The target was the molybdopterin synthase sulfur carrier subunit from an unclassified Spirochaetota bacterium: MKITIKTFASLRDAAGFDEKEIIVPEGITIDEVVRRLSVSFEGLAARKGSLLYAVNEEYARPDTVLAEGDILAMFPPVSGG

The starting binder was an antibody Fv: VH: EVQLVESGGGLVQPGGSLRLSCAASGYSILSDFVHWVRQAPGKGLEWVARVNPKKGTTSYNQKFKGRFTLSVDNSKNTAYLQMNSLRAEDTAVYYCARFMVFWWGQGTLVTVSS VL: DIQMTQSPSSLSASVGDRVTITCRSSQSDTDSNIRNFVHWYQQKPGKAPKLLIYTTTNLFSGVPSRFSGSGSGTDFTLTISSLQPEDFATYFCSQAYSSPYTFGQGTKVEIK

Predicted starting complex, target first:
């Protein structure tokens, strides 16, 4: 299935892309997508344990299952807190 | 240059209908959810609805229950807000926006008055 | 629905002043994630709003560094460190954590 990844703030520089379409297995979770991307994008690997996610512009937990055409937005952690 | 341009506003009588357009340029309208936000004269901002342009799935503020319908025409790179059964309190500038309401068009004025 | 309440509704300040605007959410979400979807907008008369800060603290592209955001729990703050003449405007907070997305009532900043 095809999904779109969007990166924001400092994560754009770390990942090396703003937006990317990728093909992934059906039923994949956010965790697994990030793990796969981390193999190809080293800056993302360094940050993956602290990222924030939105799926289709709503907050999503790492164990959220993705579907065809979903947009996964990834943000660096909010400082403080 | 990436832009969103609204059109289709105007004067309409209560009970009437209008269709607003949100024309995207510089990017594909399929790339982001499209949102509509309105602002009555001198008032705050009110989120109306959004559409996933790839799936056609929509989410509405329940305040507009069944009166407003979003759609997308990819061949024209344009989203639409169909507004029916308009009331005086629907008088506002209507903005389209994309991706979590990060980028905004300039708005189109809808005036509902007899 | 999550309500966003801003204060003050208006303020007057001089060029060079530090200005602080607050926004409170009606729900303390149980997982502390609402702050990840709090945004701040500036609107000048006759213009569309424009994004200043997203996810509570992140400065949007092209926004001057005198703008900053902070907050956690239910309380969020926009700060202008040294007010400039072009900063007179109305400022809105928003939440995009859950539908319907909601905005604060606005804070009008007037320059003396």
């Amino acid at each position: 299935m095809k999904i779109t990844i969007k990166t924001f703030a400092s994560l754009r520089d770390a990942a090396g892309f703003d937006e990317k379409e990728i093909i992934v297995p059906e039923g994949i979770t956010i965790d697994e997508v990030v793990r796969r991307l981390s193999v190809s994008f080293e800056g993302l690997a360094a940050r993956k344990g602290s990222l924030l996610y939105a799926v289709n512009e709503e907050y999503a937990r790492p164990d959220t299952v993705l579907a065809e055409g979903d947009i996964l937005a990834m943000f660096p952690p909010v400082s403080g807190g | 240059e990436v832009q969103l341009v609204e059109s289709g506003g105007g004067l309409v009588q209560p009970g009437g209908s209008l269709r607003l357009s949100c024309a995207a340029s510089g990017y594909s309208i399929l790339s982001d959810f499209v949102h509509w936000v309105r602002q009555a004269p001198g008032k705050g901002l009110e989120w109306v609805a959004r559409v996933n342009p790839k799936k056609g799935t929509t989410s509405y503020n329940q305040k507009f229950k069944g009166r407003f319908t979003l759609s997308v025409d990819n061949s024209k790179n344009t989203a639409y807000l169909q507004m029916n059964s308009l009331r005086a309190e629907d008088t506002a500038v209507y903005y389209c926006a994309r991706f979590m309401v990060f980028w905004w068009g300039q708005g189109t004025l809808v005036t509902v008055s007899s | 629905d999550i309500q966003m309440t801003q204060s003050p509704s208006s303020l007057s300040a001089s060029v060079g002043d530090r200005v602080t605007i607050t926004c409170r959410s009606s729900q303390s979400d149980t997982d502390s994630n609402i702050r990840n979807f709090v945004h701040w907008y500036q609107q000048k008369p006759g213009k569309a709003p424009k994004l200043l800060i997203y996810t509570t603290t992140n400065l949007f592209s092209g926004v001057p560094s005198r703008f900053s955001g902070s907050g956690s729990g239910t309380d969020f703050t926009l700060t202008i460190s040294s007010l400039q003449p072009e900063d007179f405007a109305t400022y809105f907070c928003s939440q995009a954590y859950s539908s319907p997305y909601t905005f604060g009532q606005g804070t009008k900043v007037e320059i003396k």

Heavy- and light-chain residues carry the prefixes H: and L:, target residues carry none, and numbering runs sequentially along each chain. All structures and outcomes described here were computed, and none rests on a binding measurement.

The site spanned several strands and their adjoining loops. On one side, F8, A9, L52, A54, A73 and F75 formed a largely nonpolar surface, with K6 at its edge. Next to it ran a loop bearing N56, E57, E58 and Y59, and a second acidic loop held E68, G69 and D70. The heavy chain met most of the charged residues, while the light chain lay against Y59 and much of the nonpolar surface. Each variant was made from, and compared with, the working design, meaning the best one up to that point.

The first replacement was L:Y54N, at a framework tyrosine that rested against A9 and F75 and hydrogen-bonded to the backbone of A9. The modelled interaction was essentially unchanged, and the tyrosine stayed. Asparagine only grazed F75, so the ring and its hydrogen bond apparently contributed less than their appearance suggested.

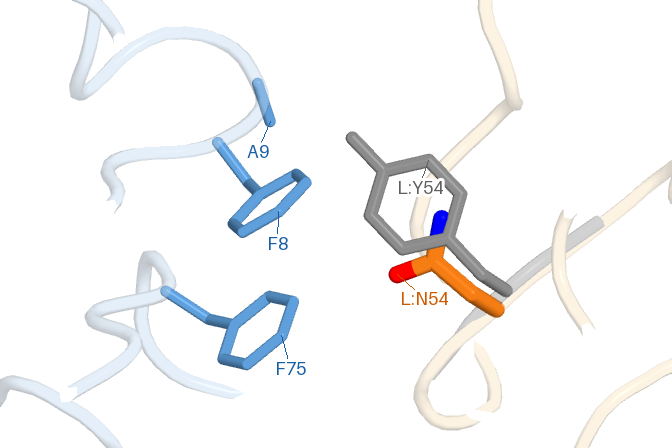
L:Y54N beside F8, A9 and F75, with the old side chain in gray, the new one in orange and target residues in blue. Here and below, any dashes link polar atoms that lie close in one sampled model; the text follows the consensus of the predictions, so the two can differ.

H:M100R altered a CDR-H3 methionine that lay against E57 and hydrogen-bonded to it through its own main chain. The modelled interface deteriorated. The variant could not be placed reliably on the target. Although arginine might seem a natural partner for glutamate, the position also lies near A54 and F75, where a charged group may be costly to bury.

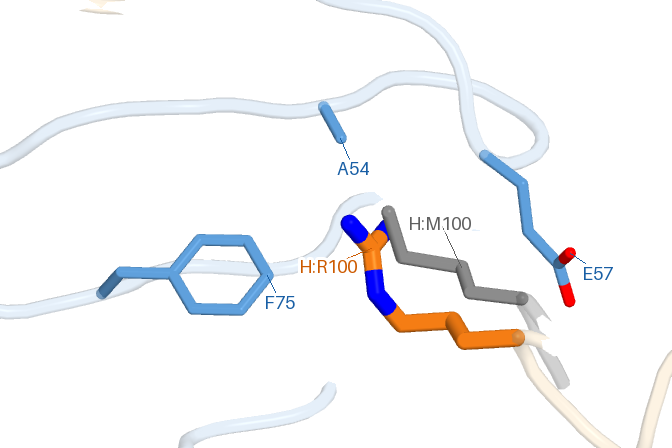
H:M100R near A54, E57 and F75.

H:R50E/L:N33T changed an arginine that formed a salt bridge with E58 and an asparagine that contacted and hydrogen-bonded to Y59. The result was a predicted loss, with no dependable binding geometry. Turning an attraction to E58 into a repulsion is a plausible cause, but the shorter reach of threonine toward Y59 could also have contributed.

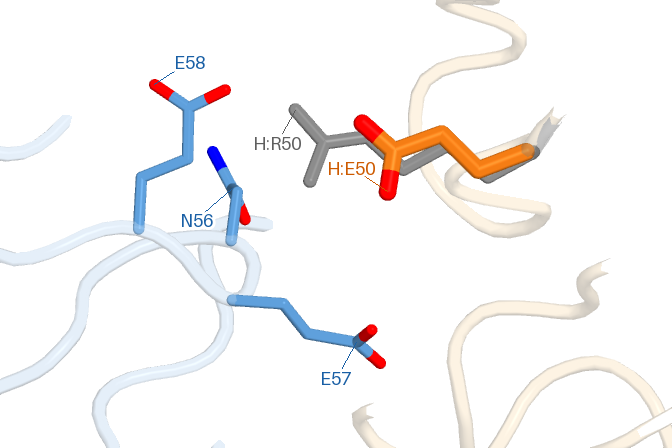
H:R50E near N56, E57 and E58, with the variant laid onto the earlier design's pose.

In CDR-H1, H:F33L replaced a phenylalanine that touched N56, E57 and I71 and made a main-chain hydrogen bond to E57. The modelled interaction got stronger, and this variant became the working design. Leucine gave up I71 but kept the hydrogen bond and the contacts with N56 and E57. A smaller aliphatic side chain may fit against this polar loop more easily than a rigid ring.

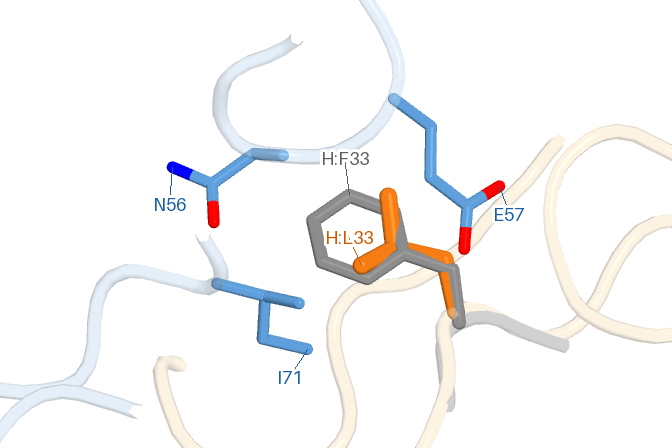
H:F33L with N56, E57 and I71.

H:S31V/L:Y54F combined changes to a serine whose main chain hydrogen-bonded to K6 and to the tyrosine beside A9 and F75. The modelled interaction weakened. Valine lost the bond and only brushed K6, E19 and I71, while phenylalanine lay against F8, A9 and F75 without a hydroxyl to offer. Since L:Y54N had shed the A9 bond harmlessly, the valine is the likelier cause, though the pair did not separate the effects.

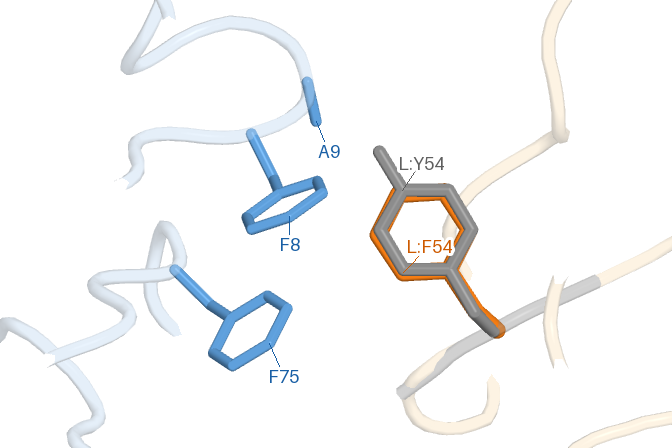
L:Y54F among F8, A9 and F75.

H:M100I returned to the methionine, which in the working design touched F75 as well as E57 and retained its main-chain hydrogen bond. A predicted loss followed, and the placement of the antibody became uncertain. Isoleucine is nonpolar but branches close to the backbone. Taken with the arginine result, this suggests a need for a side chain that is both uncharged and slender.

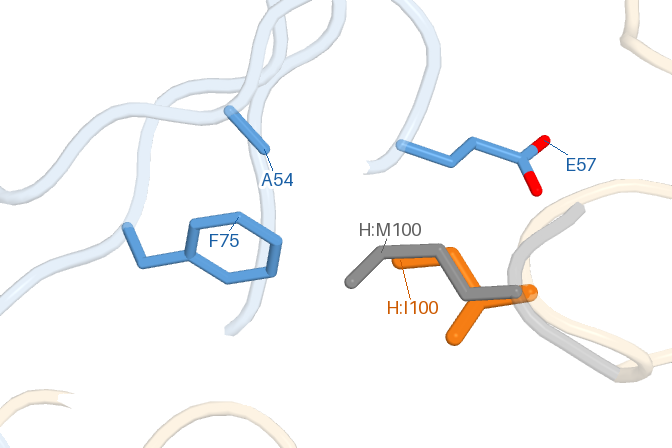
H:M100I near A54, E57 and F75.

H:N52I/L:Y54K replaced an asparagine in marginal contact with N56, along with the tyrosine that met A9 and F75. The modelled interface deteriorated sharply, leaving no trustworthy pose to inspect. Lysine may have been unwelcome on the nonpolar patch, or isoleucine may have disturbed CDR-H2 beside the polar N56; neither was tested alone.

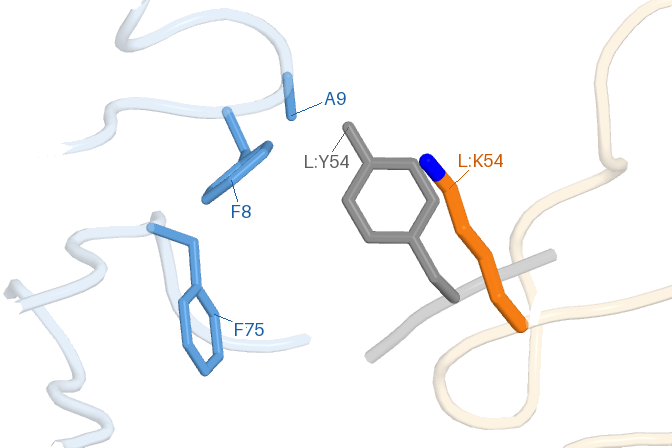
L:Y54K beside F8, A9 and F75.

L:N33S/L:F37Y changed two CDR-L1 residues that leaned on Y59, the asparagine also hydrogen-bonding to it. The predicted loss was large, and no convincing complex emerged. Shortening one side chain while adding a hydroxyl to the other may have spoiled the fit around Y59, but their shares could not be told from this variant.

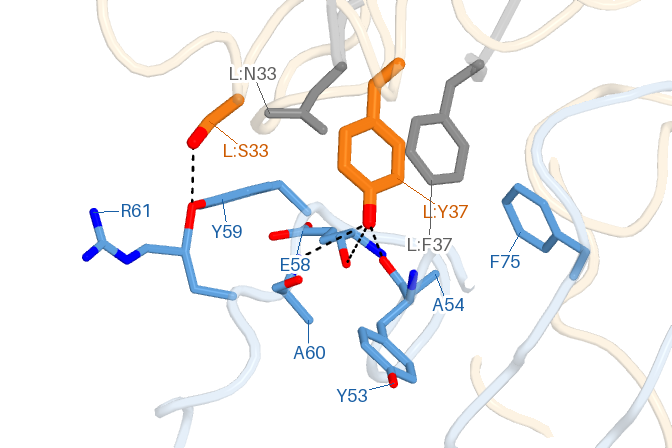
L:F37Y and L:N33S near Y53, A54, E58, Y59, R61 and F75.

H:K55R exchanged one positive side chain for another at a CDR-H2 salt bridge with D70. The modelled interaction got weaker. Arginine kept the bridge, lay along E68 and G69 and hydrogen-bonded to the backbone of E68. These added contacts do not explain the loss, and they show that touching more of the target need not improve a design.

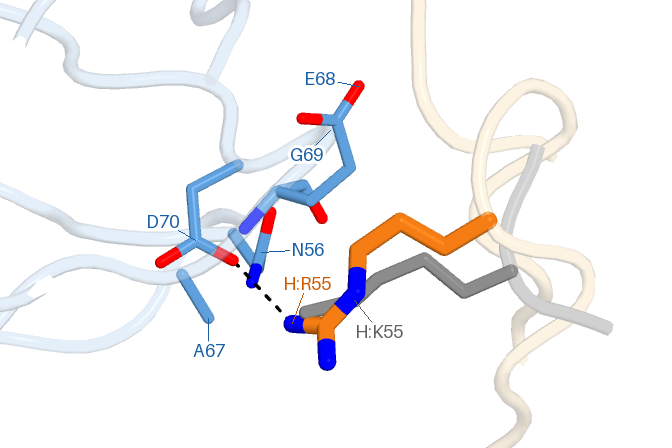
H:K55R with E68, G69 and D70.

L:I34A trimmed a CDR-L1 isoleucine that had no persistent contact with the target. The modelled interface improved, and the alanine was carried forward. It now touched Y59, as did L:D31, which also formed a hydrogen bond to that tyrosine, while L:N33 reached L52. Removing bulk probably let the loop settle closer, so that much of the benefit came through neighbouring residues.

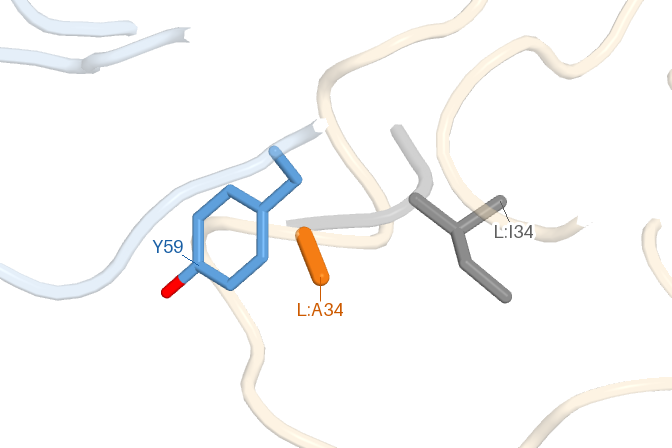
L:I34A beside Y59.

H:S28N/L:Y101W paired a serine that made no lasting target contact with a CDR-L3 tyrosine that hydrogen-bonded to the backbone of E57. This gave a predicted gain, and both replacements entered the working design. The asparagine remained out of steady contact, and tryptophan lost the bond and only skimmed E57. The contacts offer no explanation, and neither replacement can be credited individually.

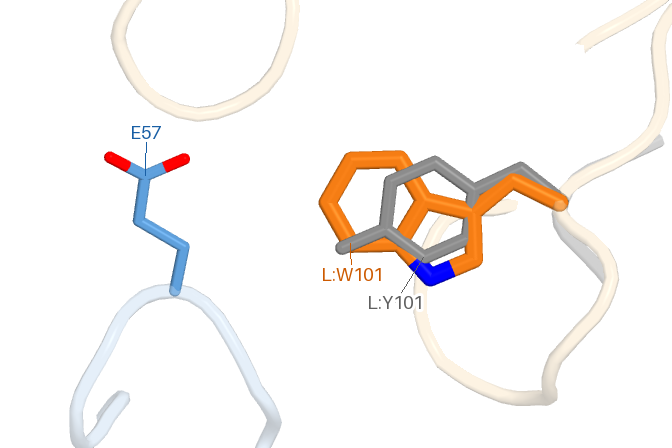
L:Y101W beside E57.

L:F37Y was then tried alone, at a phenylalanine that by now nestled among L52, A54, Y59 and F75. The modelled interaction weakened. Tyrosine hydrogen-bonded to the backbone of Y53 and kept L52 and Y59, but it lost A54 and F75, with H:M100 now touching A54. The hydroxyl apparently drew the ring out of a good nonpolar fit, and may also have contributed to the earlier loss with L:N33S.

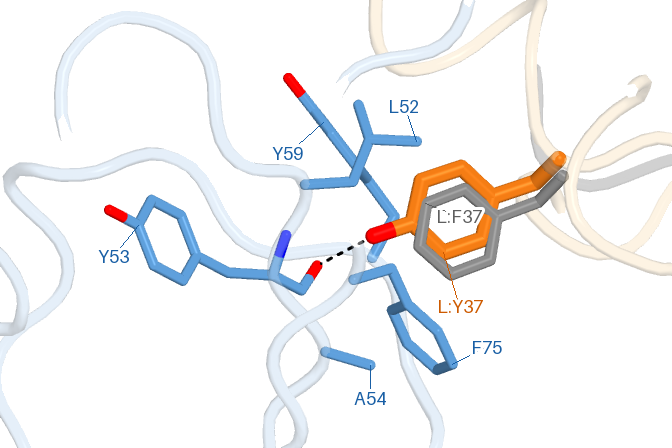
L:F37Y among L52, Y53, A54, Y59 and F75.

H:V34I enlarged a CDR-H1 valine that had no regular contact with the target. The predicted interaction held about level, so valine was retained. Isoleucine made no steady contact either, and its extra carbon was presumably absorbed within the antibody.

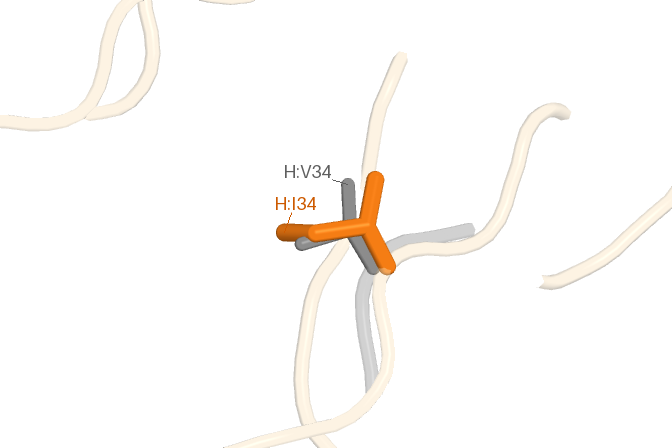
H:V34I, with no target residue close enough to be drawn.

H:F102Y added a hydroxyl to a CDR-H3 phenylalanine that lightly touched F8. The modelled interface deteriorated. Tyrosine made only glancing contact with F8 and F75, and H:M100 shifted from F75 to A54. The hydroxyl found no hydrogen-bond partner on the target and may have unsettled the packing nearby.

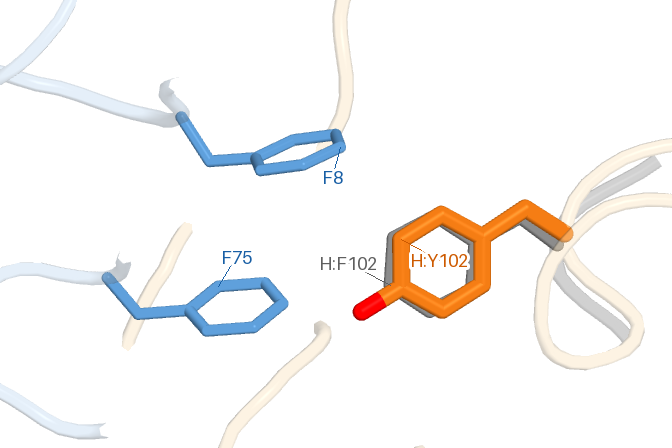
H:F102Y near F8 and F75.

H:L33F restored the original ring in place of the leucine that lay against N56 and E57 and bonded to E57 through its main chain. The reversal brought a predicted loss. Phenylalanine made the same contacts, and H:M100 gained one with A54, so the contacts alone give no reason. Still, leucine had now been preferred in two backgrounds, consistent with a better fit for the smaller side chain.

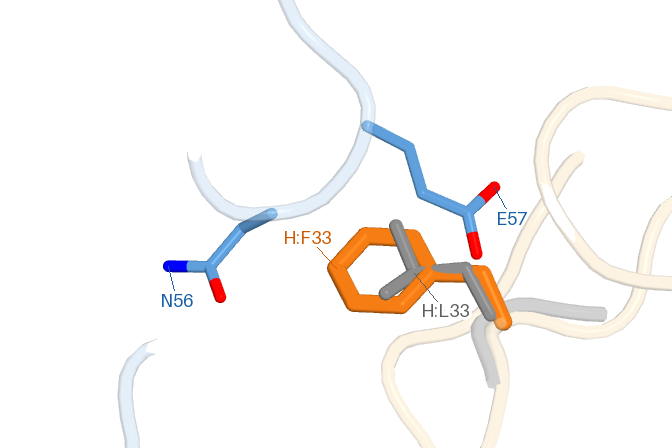
H:L33F against N56 and E57.

L:T57S removed a methyl group from a CDR-L2 threonine at the fringe of V78. The modelled interaction scarcely moved, and threonine was kept. Serine brushed V78 and S79, and elsewhere H:K55 met G69. This peripheral position seemed indifferent to so small a change.

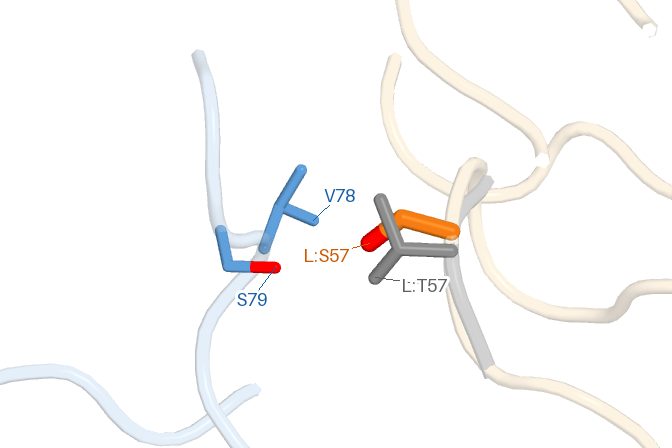
L:T57S near V78 and S79.

H:D32S replaced an aspartate that formed a salt bridge with K6 but also sat close to the like charge of E57. There was no clear predicted gain or loss, and the aspartate remained. Serine lost the bridge and made only faint contact with E57. Attraction and repulsion may have been removed together, roughly cancelling.

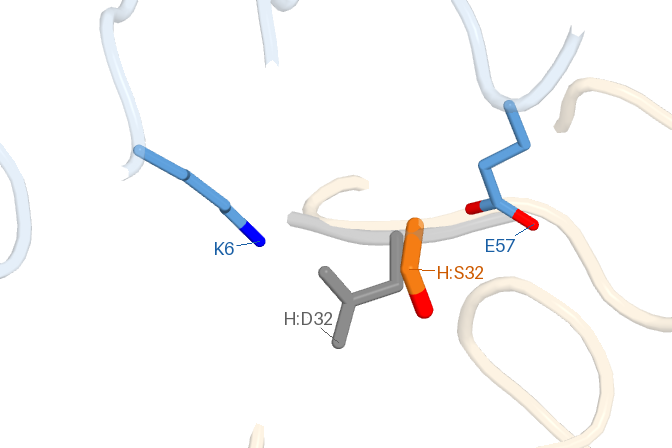
H:D32S with K6 and E57.

H:S31D placed a negative charge at the serine whose main chain hydrogen-bonded to K6. The modelled interaction got weaker. Aspartate formed no salt bridge with the lysine, lost the hydrogen bond and merely grazed K6 and I71. Valine had lost the same bond, suggesting that a small residue here lets the backbone approach K6.

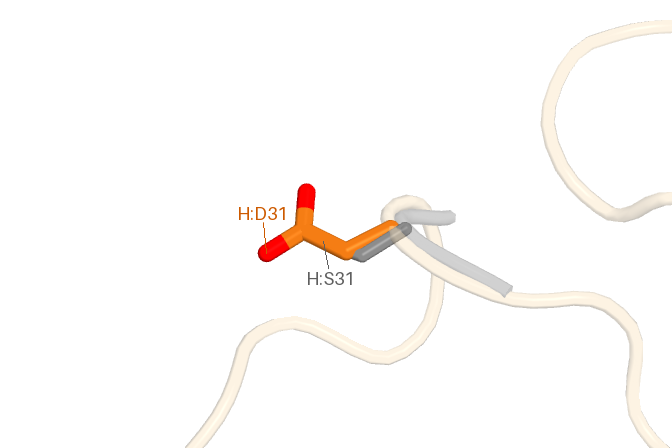
H:S31D, shown without any target residues.

The best design overall carried H:S28N/H:F33L/L:I34A/L:Y101W. Its predicted gain over the start was large, although confidence in the modelled interface was only moderate.

Its sequence was: VH: EVQLVESGGGLVQPGGSLRLSCAASGYNILSDLVHWVRQAPGKGLEWVARVNPKKGTTSYNQKFKGRFTLSVDNSKNTAYLQMNSLRAEDTAVYYCARFMVFWWGQGTLVTVSS VL: DIQMTQSPSSLSASVGDRVTITCRSSQSDTDSNARNFVHWYQQKPGKAPKLLIYTTTNLFSGVPSRFSGSGSGTDFTLTISSLQPEDFATYFCSQAYSSPWTFGQGTKVEIK

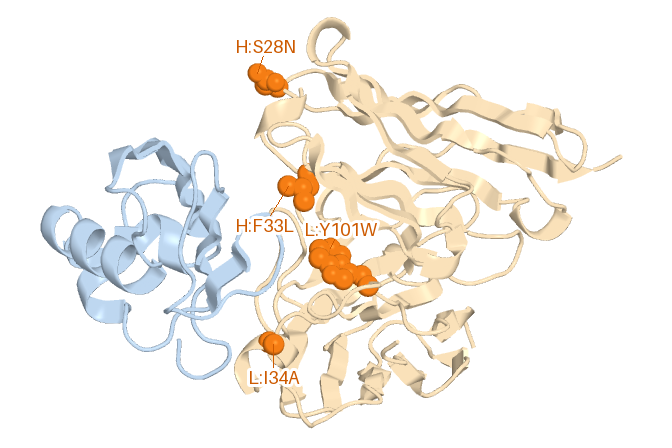
The whole final complex, with the target in pale blue, the binder in pale orange and side chains that differ from the start as orange spheres.

For this target, the predictions favored a close fit around the loop from N56 to Y59. E57 was held by hydrogen bonds from H:H35 and the main chains of H:L33 and H:M100, with leucine preferred to phenylalanine at H:33 and methionine to arginine or isoleucine at H:100. Y59 was best accommodated with a small alanine at L:34, alongside L:N33 and L:D31, the latter also forming a salt bridge with R61. The nonpolar surface suited phenylalanine over tyrosine at L:37 and H:102, and H:F99, never varied, covered K6, F8, E57 and A73. Around the edges, the favored design had serine at H:31 for K6, lysine rather than arginine at H:55 for D70, and arginine at H:50 for E58, though that arginine was changed only as part of a pair. H:N28 and L:W101 were likewise supported only together.

The changes to avoid, according to the predictions, were hydroxyls on the rings facing the nonpolar patch, charge or early branching at H:100, extra bulk at H:31, H:33 or L:34, and probably an acid opposite E58. The salt bridge from H:D32 and the hydrogen bond from L:Y54 appeared dispensable, and charges placed near an opposite charge brought no automatic benefit. What the models favored most consistently was side chains that left the antibody loops room to lie close against the target.